# Side-chain replacements in a nanobody against a Cyclobacterium plasmid stabilization protein

A tryptophan, the only one in the target sequence, sits on a strand within an otherwise helical binding site. The target is a plasmid stabilization protein from Cyclobacterium, and the binder is a nanobody (VHH).

Target sequence: MKKLQVVWTDESLNDLEIIYDFLAEISRKSAKNVVQSILAKTRQLETFPESGSPHEANISIVGSYRFLVQGNYKIIYSIEGDALYVEAVVDTRQDPASLRF

Starting nanobody: EVQLVESGGGVVQPGRSLRLSCAASGFPFSKFNMHWVRQAPGKGLEWIGNINTYDYIEYNPSLKSLVTISRDDSTNTLYLQMNSLRAEDTAIYYCARPENAGDIMNFDIAGLDYWGKGTLVTVSS

Here is the predicted structure of the unmutated complex.
Amino acid sequence: MKKLQVVWTDESLNDLEIIYDFLAEISRKSAKNVVQSILAKTRQLETFPESGSPHEANISIVGSYRFLVQGNYKIIYSIEGDALYVEAVVDTRQDPASLRF
Amino acid sequence: EVQLVESGGGVVQPGRSLRLSCAASGFPFSKFNMHWVRQAPGKGLEWIGNINTYDYIEYNPSLKSLVTISRDDSTNTLYLQMNSLRAEDTAIYYCARPENAGDIMNFDIAGLDYWGKGTLVTVSS
């Protein structure tokens, strides 16, 4: 089974930073644990890139998107050639109409 | 000035464990991904792994069962725990830092701009 490289876009890295900063106001340890679990969840995509579910985008965007869920967070990704791009990490409790995906 | 100082190397018997330390100064340590790299005699550089600002760790797959990386942001210290050491683990061990803070997931070894002088580990019976 071929392993794909998992690549985080600048936008998805910024999503992680926002999540961390929000949670760290309450607890730095808890914030680190949440982000670590999100990062760990994306490792299954190296081996099983289509293990996520299809994602229906809120706006017309070219490409096919998929997602994984970890805790309260939806990890949105796409596959392009031999790489898998983590495009966004969004709070599942957030209004879908406000999301860029 | 950025300084990275490795310590804890020495001569150790095969099958034993060793813990290396890297004392960091001159920069906000908690904001940077930190890396361990080694160079065996007559060989090129081999990336061991890194630990990011969220304490998430990635390892070179070939070394994953041998090593554990950790960090202590309160003492600005990076650690490498090595277990079940073998003769082929004889190398100079370096800690290293990328040029920029906040670049936590997309690395290659060429992006490591600040290096310590290294600490020699010799695994010999």

Every structure and outcome here reflects a computed picture of the interface, with nothing measured at the bench. Numbering runs sequentially along each chain and follows no antibody scheme. Each step modifies the parent sequence, meaning the best design so far, and is compared with it.

## Step 1. Position 54

Valine is put in place of Tyr54 in the nanobody's CDR2. The tyrosine rests against target Tyr20 and Val35 and makes a backbone hydrogen bond to Gln36. Predicted affinity falls sharply, and no reliable binding geometry emerges. Short, branched valine probably cannot cover the surface that the ring occupies.

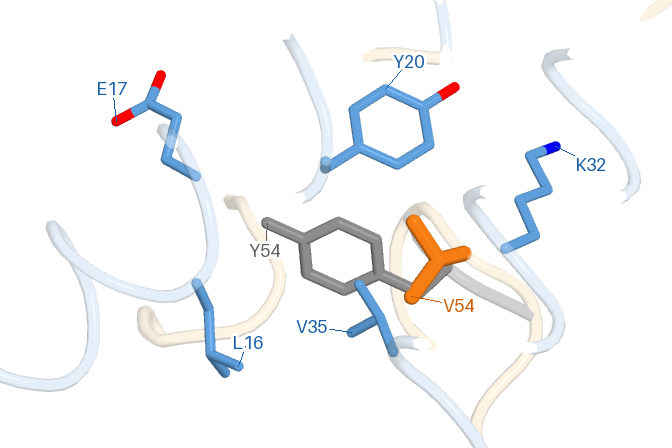
Valine (orange) in place of Tyr54 (gray), overlaid on the parent pose, with target Tyr20, Lys32 and Val35 (blue). The close-ups each come from a single predicted structure, whose polar contacts are dashed; the text counts only contacts that most of the models share.

## Step 2. Position 105

CDR3 receives valine in place of Met105, which lies against target Trp8, Leu13 and Leu39. The variant ranks far lower, and its placement on the target is uncertain. Both side chains are hydrophobic, so methionine's reach and flexibility may be what this patch requires.

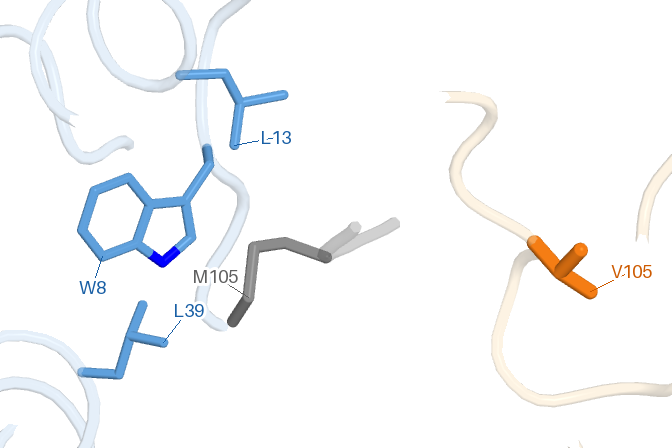
Valine in place of Met105, overlaid on the parent pose near target Trp8, Leu13 and Leu39.

## Step 3. Position 107

Arginine goes in place of Phe107, a CDR3 residue with no consistent target contact. Predicted affinity rises, and the variant becomes the parent sequence.

Arg107 forms a salt bridge with target Glu46 and lies against Arg43 despite their shared positive charge. Elsewhere, binder Asp55 gains a backbone hydrogen bond to target Gln36, while binder Met105 gains packing and a backbone hydrogen bond with Arg43. Together these gains appear to outweigh any repulsion between the arginines.

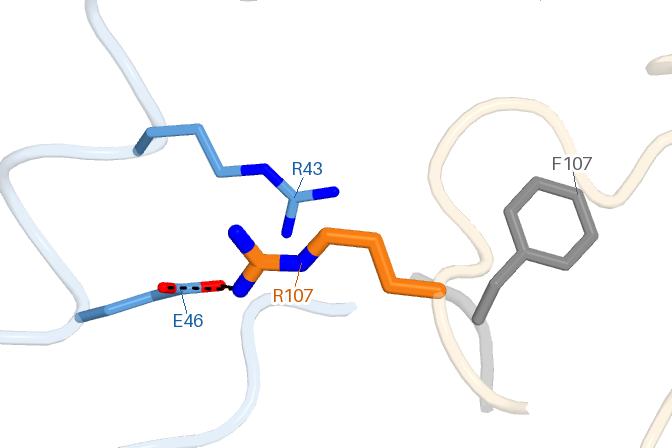
Arginine in place of Phe107 near target Arg43 and Glu46, with the earlier binder overlaid on the new pose.

## Step 4. Position 54

This step tests leucine in place of Tyr54, the CDR2 neighbor of target Tyr20, Val35 and Gln36. The design scores far below the parent sequence and yields no dependable pose. Leucine is larger than valine but also lacks a flat ring, suggesting that hydrophobicity alone is insufficient.

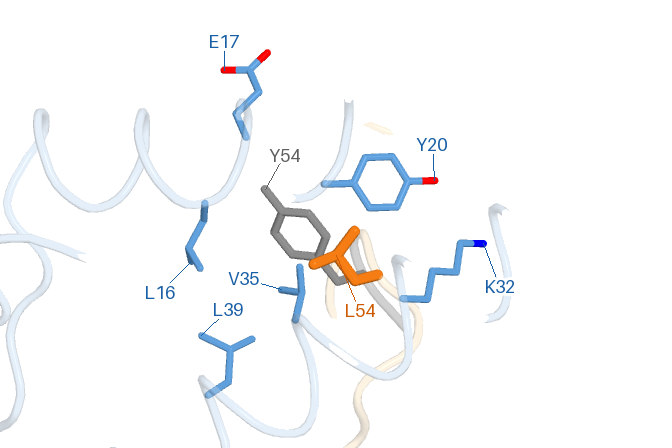
Leucine in place of Tyr54, overlaid on the parent pose near target Tyr20, Val35 and Leu39.

## Step 5. Positions 55 and 56

CDR2 takes glutamine in place of Asp55 and histidine in place of Tyr56. The aspartate forms a salt bridge with target Lys32, while the tyrosine covers Gln36, Leu39 and Ala40. The pair is predicted to be severely damaging, and the complex cannot be modelled with confidence. Lost charge pairing or a smaller, more polar ring could contribute, but the effects cannot be separated.

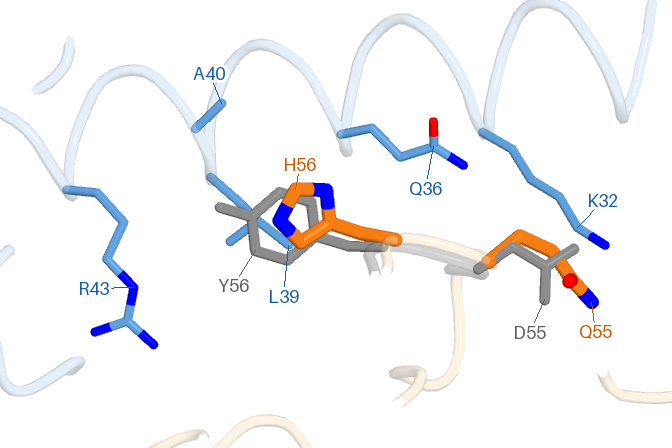
Glutamine in place of Asp55 and histidine in place of Tyr56, overlaid on the parent pose near target Lys32, Gln36, Leu39 and Ala40.

## Step 6. Position 56

The sole replacement is tryptophan in place of Tyr56, whose ring meets target Gln36, Leu39 and Ala40. The result is inferior by the score. Tryptophan touches the same residues, so the contacts do not explain the decline, though its bulk may fit the helix less comfortably.

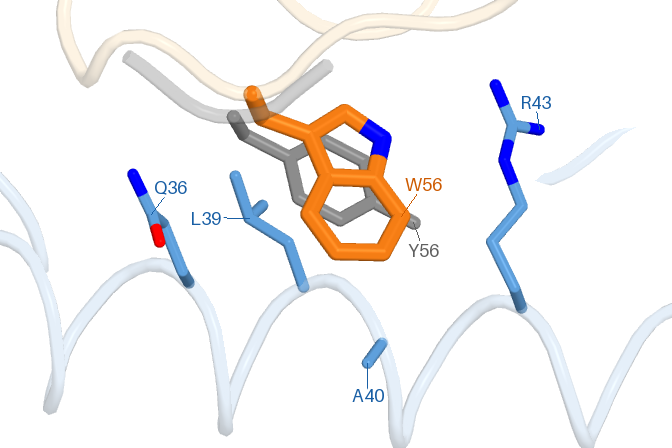
Tryptophan in place of Tyr56, beside target Gln36, Leu39 and Ala40.

## Step 7. Position 102

Arginine is introduced in place of Gly102, a CDR3 residue that only grazes target Leu13. This design ranks higher and is carried forward.

Arg102 forms salt bridges with target Asp10 and Glu17, lies along Leu13 and hydrogen bonds to Asn14. Arginine plausibly suits this stretch of helix because its carbon chain can cover the leucine while its charged tip reaches the polar groups around it.

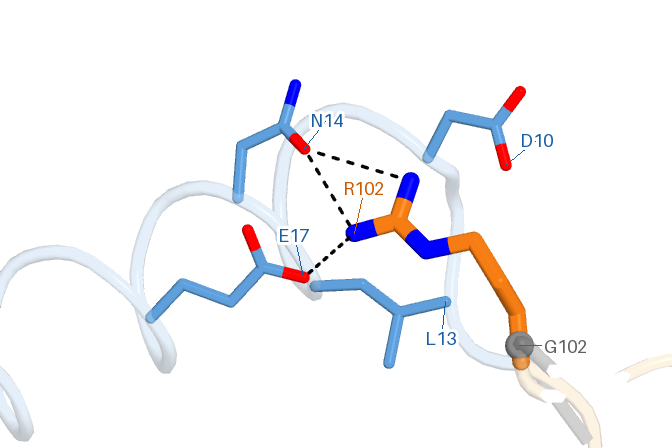
Arginine in place of Gly102, with target Asp10, Leu13, Asn14 and Glu17.

## Step 8. Positions 32 and 53

Tyrosine in place of Phe32 in CDR1 is combined with leucine in place of Thr53 in CDR2. The phenylalanine has no stable target contact, and the threonine just brushes target Lys32. The combination scores above the parent sequence, and both replacements are kept.

Neither new residue engages the target more than its predecessor. Binder Arg102 gains a hydrogen bond to the backbone of target Asp10 but loses its salt bridge with Glu17, and binder Ile104 loses contact with target Leu39. These shifts offer no clear explanation. An indirect effect on loop shape is possible, and neither replacement can be credited alone.

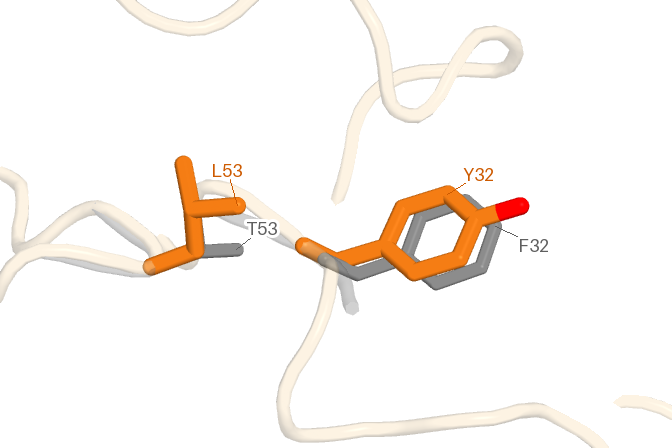
Tyrosine in place of Phe32 and leucine in place of Thr53, with no target residue near enough to draw.

## Step 9. Position 105

Aspartate stands in place of Met105, which now contacts target Leu39 and Arg43. Predicted affinity falls. Asp105 hydrogen bonds to the backbone of target Trp8, but the methionine's packing disappears, as does the salt bridge from binder Arg102 to target Asp10. As with valine, a short side chain seems unable to do methionine's work.

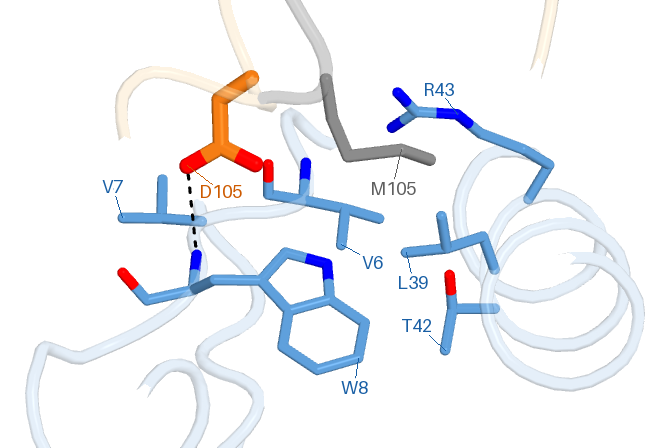
Aspartate in place of Met105, near target Trp8, Leu39 and Arg43.

## Step 10. Positions 54 and 102

The binder receives arginine in place of Tyr54 and leucine in place of Arg102. Tyr54 sits against target Tyr20 and Val35, while Arg102 engages Asp10, Leu13 and Asn14. The variant is greatly inferior by the score, with no trustworthy arrangement of the two proteins. Removing the ring from CDR2, the charged group from CDR3, or both could be responsible.

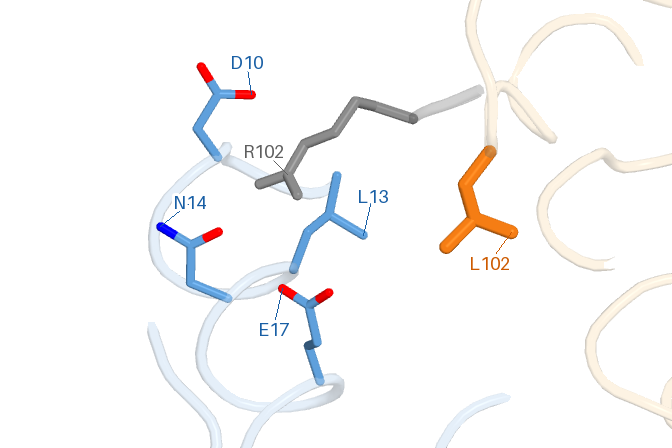
Leucine in place of Arg102, overlaid on the parent pose near target Asp10, Leu13, Asn14 and Glu17.

## Step 11. Position 58

Glutamine goes in place of Glu58, the CDR2 salt bridge partner of target Arg43. The replacement is predicted to be tolerated, ranking about level, and the parent sequence is retained. Gln58 hydrogen bonds to Arg43, although binder Met105 loses its backbone bond to that residue. A neutral polar partner apparently serves about as well as a charged one.

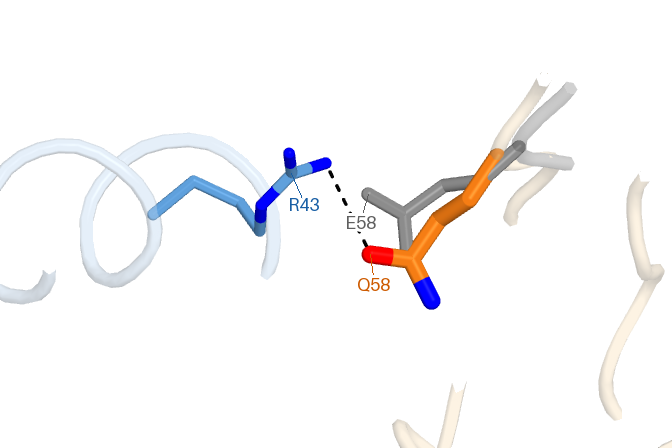
Glutamine in place of Glu58, beside target Arg43.

## Step 12. Positions 54 and 102

Phenylalanine in place of Tyr54 accompanies lysine in place of Arg102. The tyrosine contacts target Tyr20, Val35 and Gln36, and the arginine contacts Asp10, Leu13 and Asn14. This pair ranks lower than the parent sequence.

Phe54 preserves the tyrosine's contacts and adds target Leu16. Lys102 keeps a salt bridge with Asp10 but no longer engages Leu13 or Asn14. Lysine's narrower set of interactions is a plausible cause, though a cost from losing the tyrosine hydroxyl cannot be excluded.

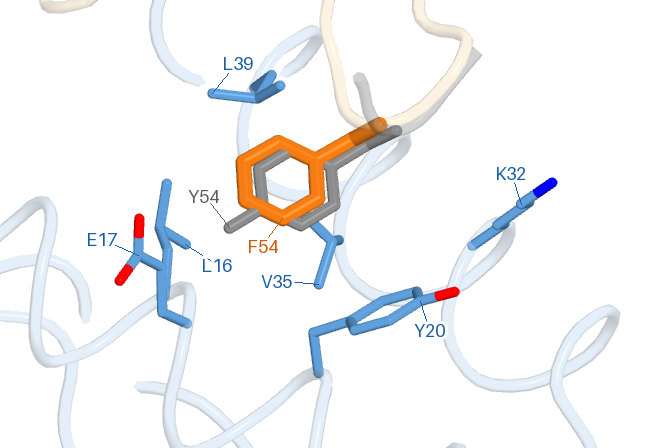
Phenylalanine in place of Tyr54, with target Leu16, Tyr20 and Val35.

## Step 13. Position 54

Leucine in place of Tyr54 is now tested in the current parent sequence, where the ring still meets target Tyr20 and Val35. Predicted affinity falls steeply.

Leu54 touches Tyr20, Lys32 and Val35 and keeps the backbone bond to Gln36. CDR3 gains contacts with target Val6 and Trp8, while its Arg102 loses target Asn14 and its Met105 loses target Leu39. A different shape at position 54 may alter how the whole nanobody sits.

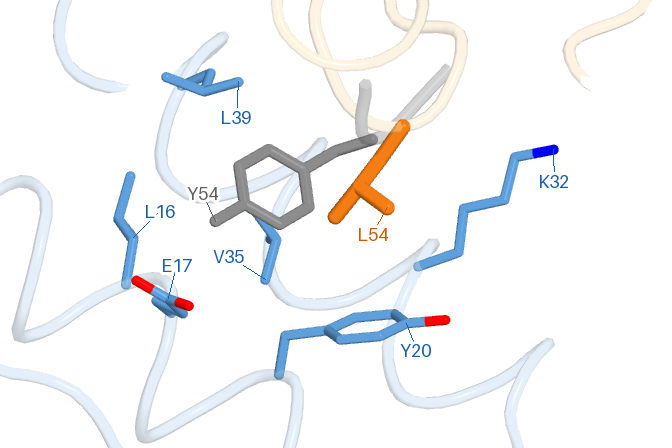
Leucine in place of Tyr54, with target Tyr20, Lys32 and Val35.

## Step 14. Position 55

CDR2 carries arginine in place of Asp55, which pairs with target Lys32 and bonds through its backbone to Gln36. The design ranks far lower. Arg55 retains the backbone bond and still lies against Lys32, but the salt bridge gives way to neighboring positive charges. Repulsion is the likely penalty.

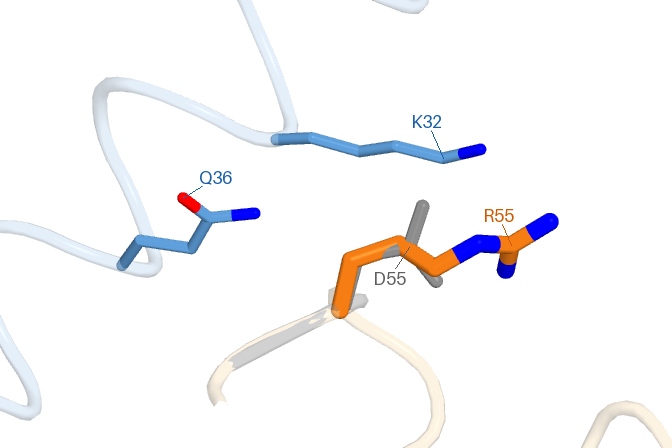
Arginine in place of Asp55, beside target Lys32 and Gln36.

## Step 15. Position 54

Histidine is put in place of Tyr54, the binder's contact with target Tyr20 and Val35. The replacement is predicted to be strongly damaging.

His54 keeps those contacts and adds a hydrogen bond to target Glu17. However, binder Asp55 loses its packing against target Lys32, and binder Arg102 loses its hydrogen bonds to Asp10 and Asn14, as CDR3 picks up target Val6 and Trp8. A small polar ring appears to be a poor substitute for tyrosine.

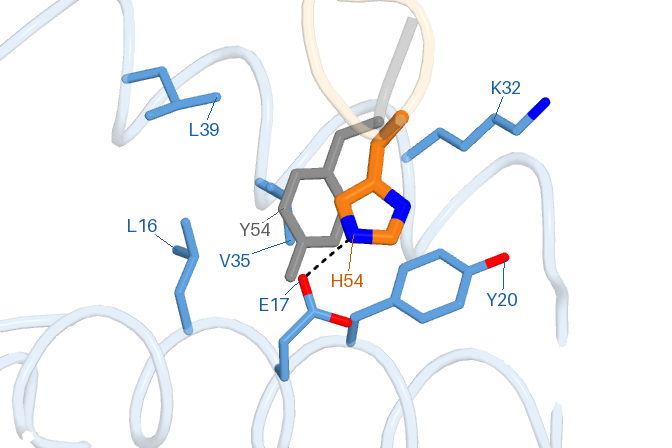
Histidine in place of Tyr54, with target Glu17, Tyr20 and Val35.

## Step 16. Position 54

Glutamine in place of Tyr54 presents an amide where the ring meets target Tyr20 and Val35. The variant scores far below the parent sequence.

Gln54 reaches Tyr20, Lys32 and Val35, yet binder Asp55 and Arg102 suffer the same losses as with histidine. New packing elsewhere, against target Val6, Trp8 and Arg43, does not seem to compensate. Touching the same residues probably matters less than filling the space as a broad ring does.

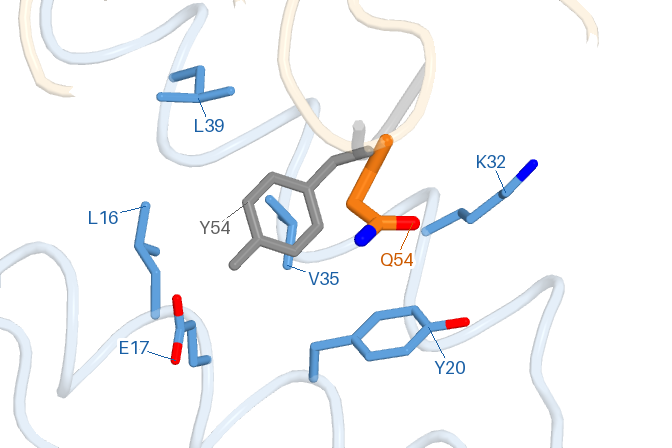
Glutamine in place of Tyr54, with target Tyr20, Lys32 and Val35.

## Step 17. Position 55

Serine goes in place of Asp55, the binder's salt bridge partner for target Lys32. Predicted affinity is essentially unchanged, and the parent sequence stays. Ser55 keeps only the backbone hydrogen bond to target Gln36. The salt bridge thus looks dispensable, which suggests that arginine's penalty in step 14 comes from its charge or bulk.

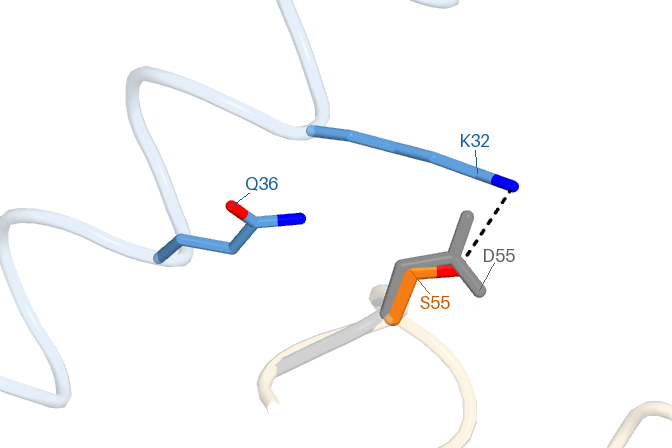
Serine in place of Asp55, beside target Lys32 and Gln36.

## Step 18. Positions 52 and 107

Arginine in place of Asn52 in CDR2 is paired with glutamate in place of Arg107 in CDR3. The asparagine makes marginal contact with target Leu39, while Arg107 engages Arg43 and Glu46. The design ranks far lower, and its binding mode is unresolved. Glu107 might repel Glu46, and Arg52 might crowd the interface, but neither is tested alone.

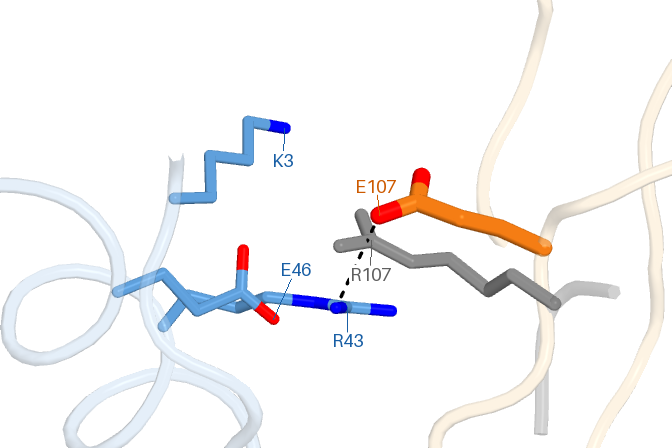
Glutamate in place of Arg107, overlaid on the parent pose near target Lys3, Arg43 and Glu46.

## The highest-ranked design

The design from step 8 is the best of the series and ranks far above the start. It carries tyrosine in place of Phe32, leucine in place of Thr53, and arginine in place of both Gly102 and Phe107. Its interface is predicted with confidence.

Final nanobody: EVQLVESGGGVVQPGRSLRLSCAASGFPFSKYNMHWVRQAPGKGLEWIGNINLYDYIEYNPSLKSLVTISRDDSTNTLYLQMNSLRAEDTAIYYCARPENARDIMNRDIAGLDYWGKGTLVTVSS

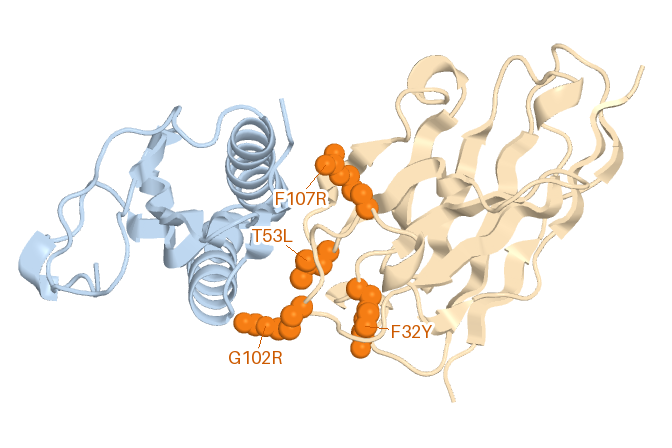
The whole final complex, with the target pale blue, the binder pale orange and side chains that differ from the start as orange spheres.

## What the predictions favor

In CDR2, the predictions favor tyrosine at position 54, against target Tyr20 and Val35, and at position 56, against Gln36, Leu39 and Ala40. The loop's acidic residues are more adaptable, since position 55 accepts serine and position 58 accepts glutamine.

In CDR3, they favor arginine at 102, facing target Asp10, Leu13 and Asn14, and at 107, facing Glu46. Between them, position 105 does best with a long, flexible, nonpolar methionine beside target Leu39 and Arg43. Binder Tyr32 and Leu53 are favored as a pair, for reasons that remain unclear.

The choices to avoid are aliphatic or smaller polar residues at 54, arginine at 55 next to target Lys32, tryptophan at 56, and short side chains at 105.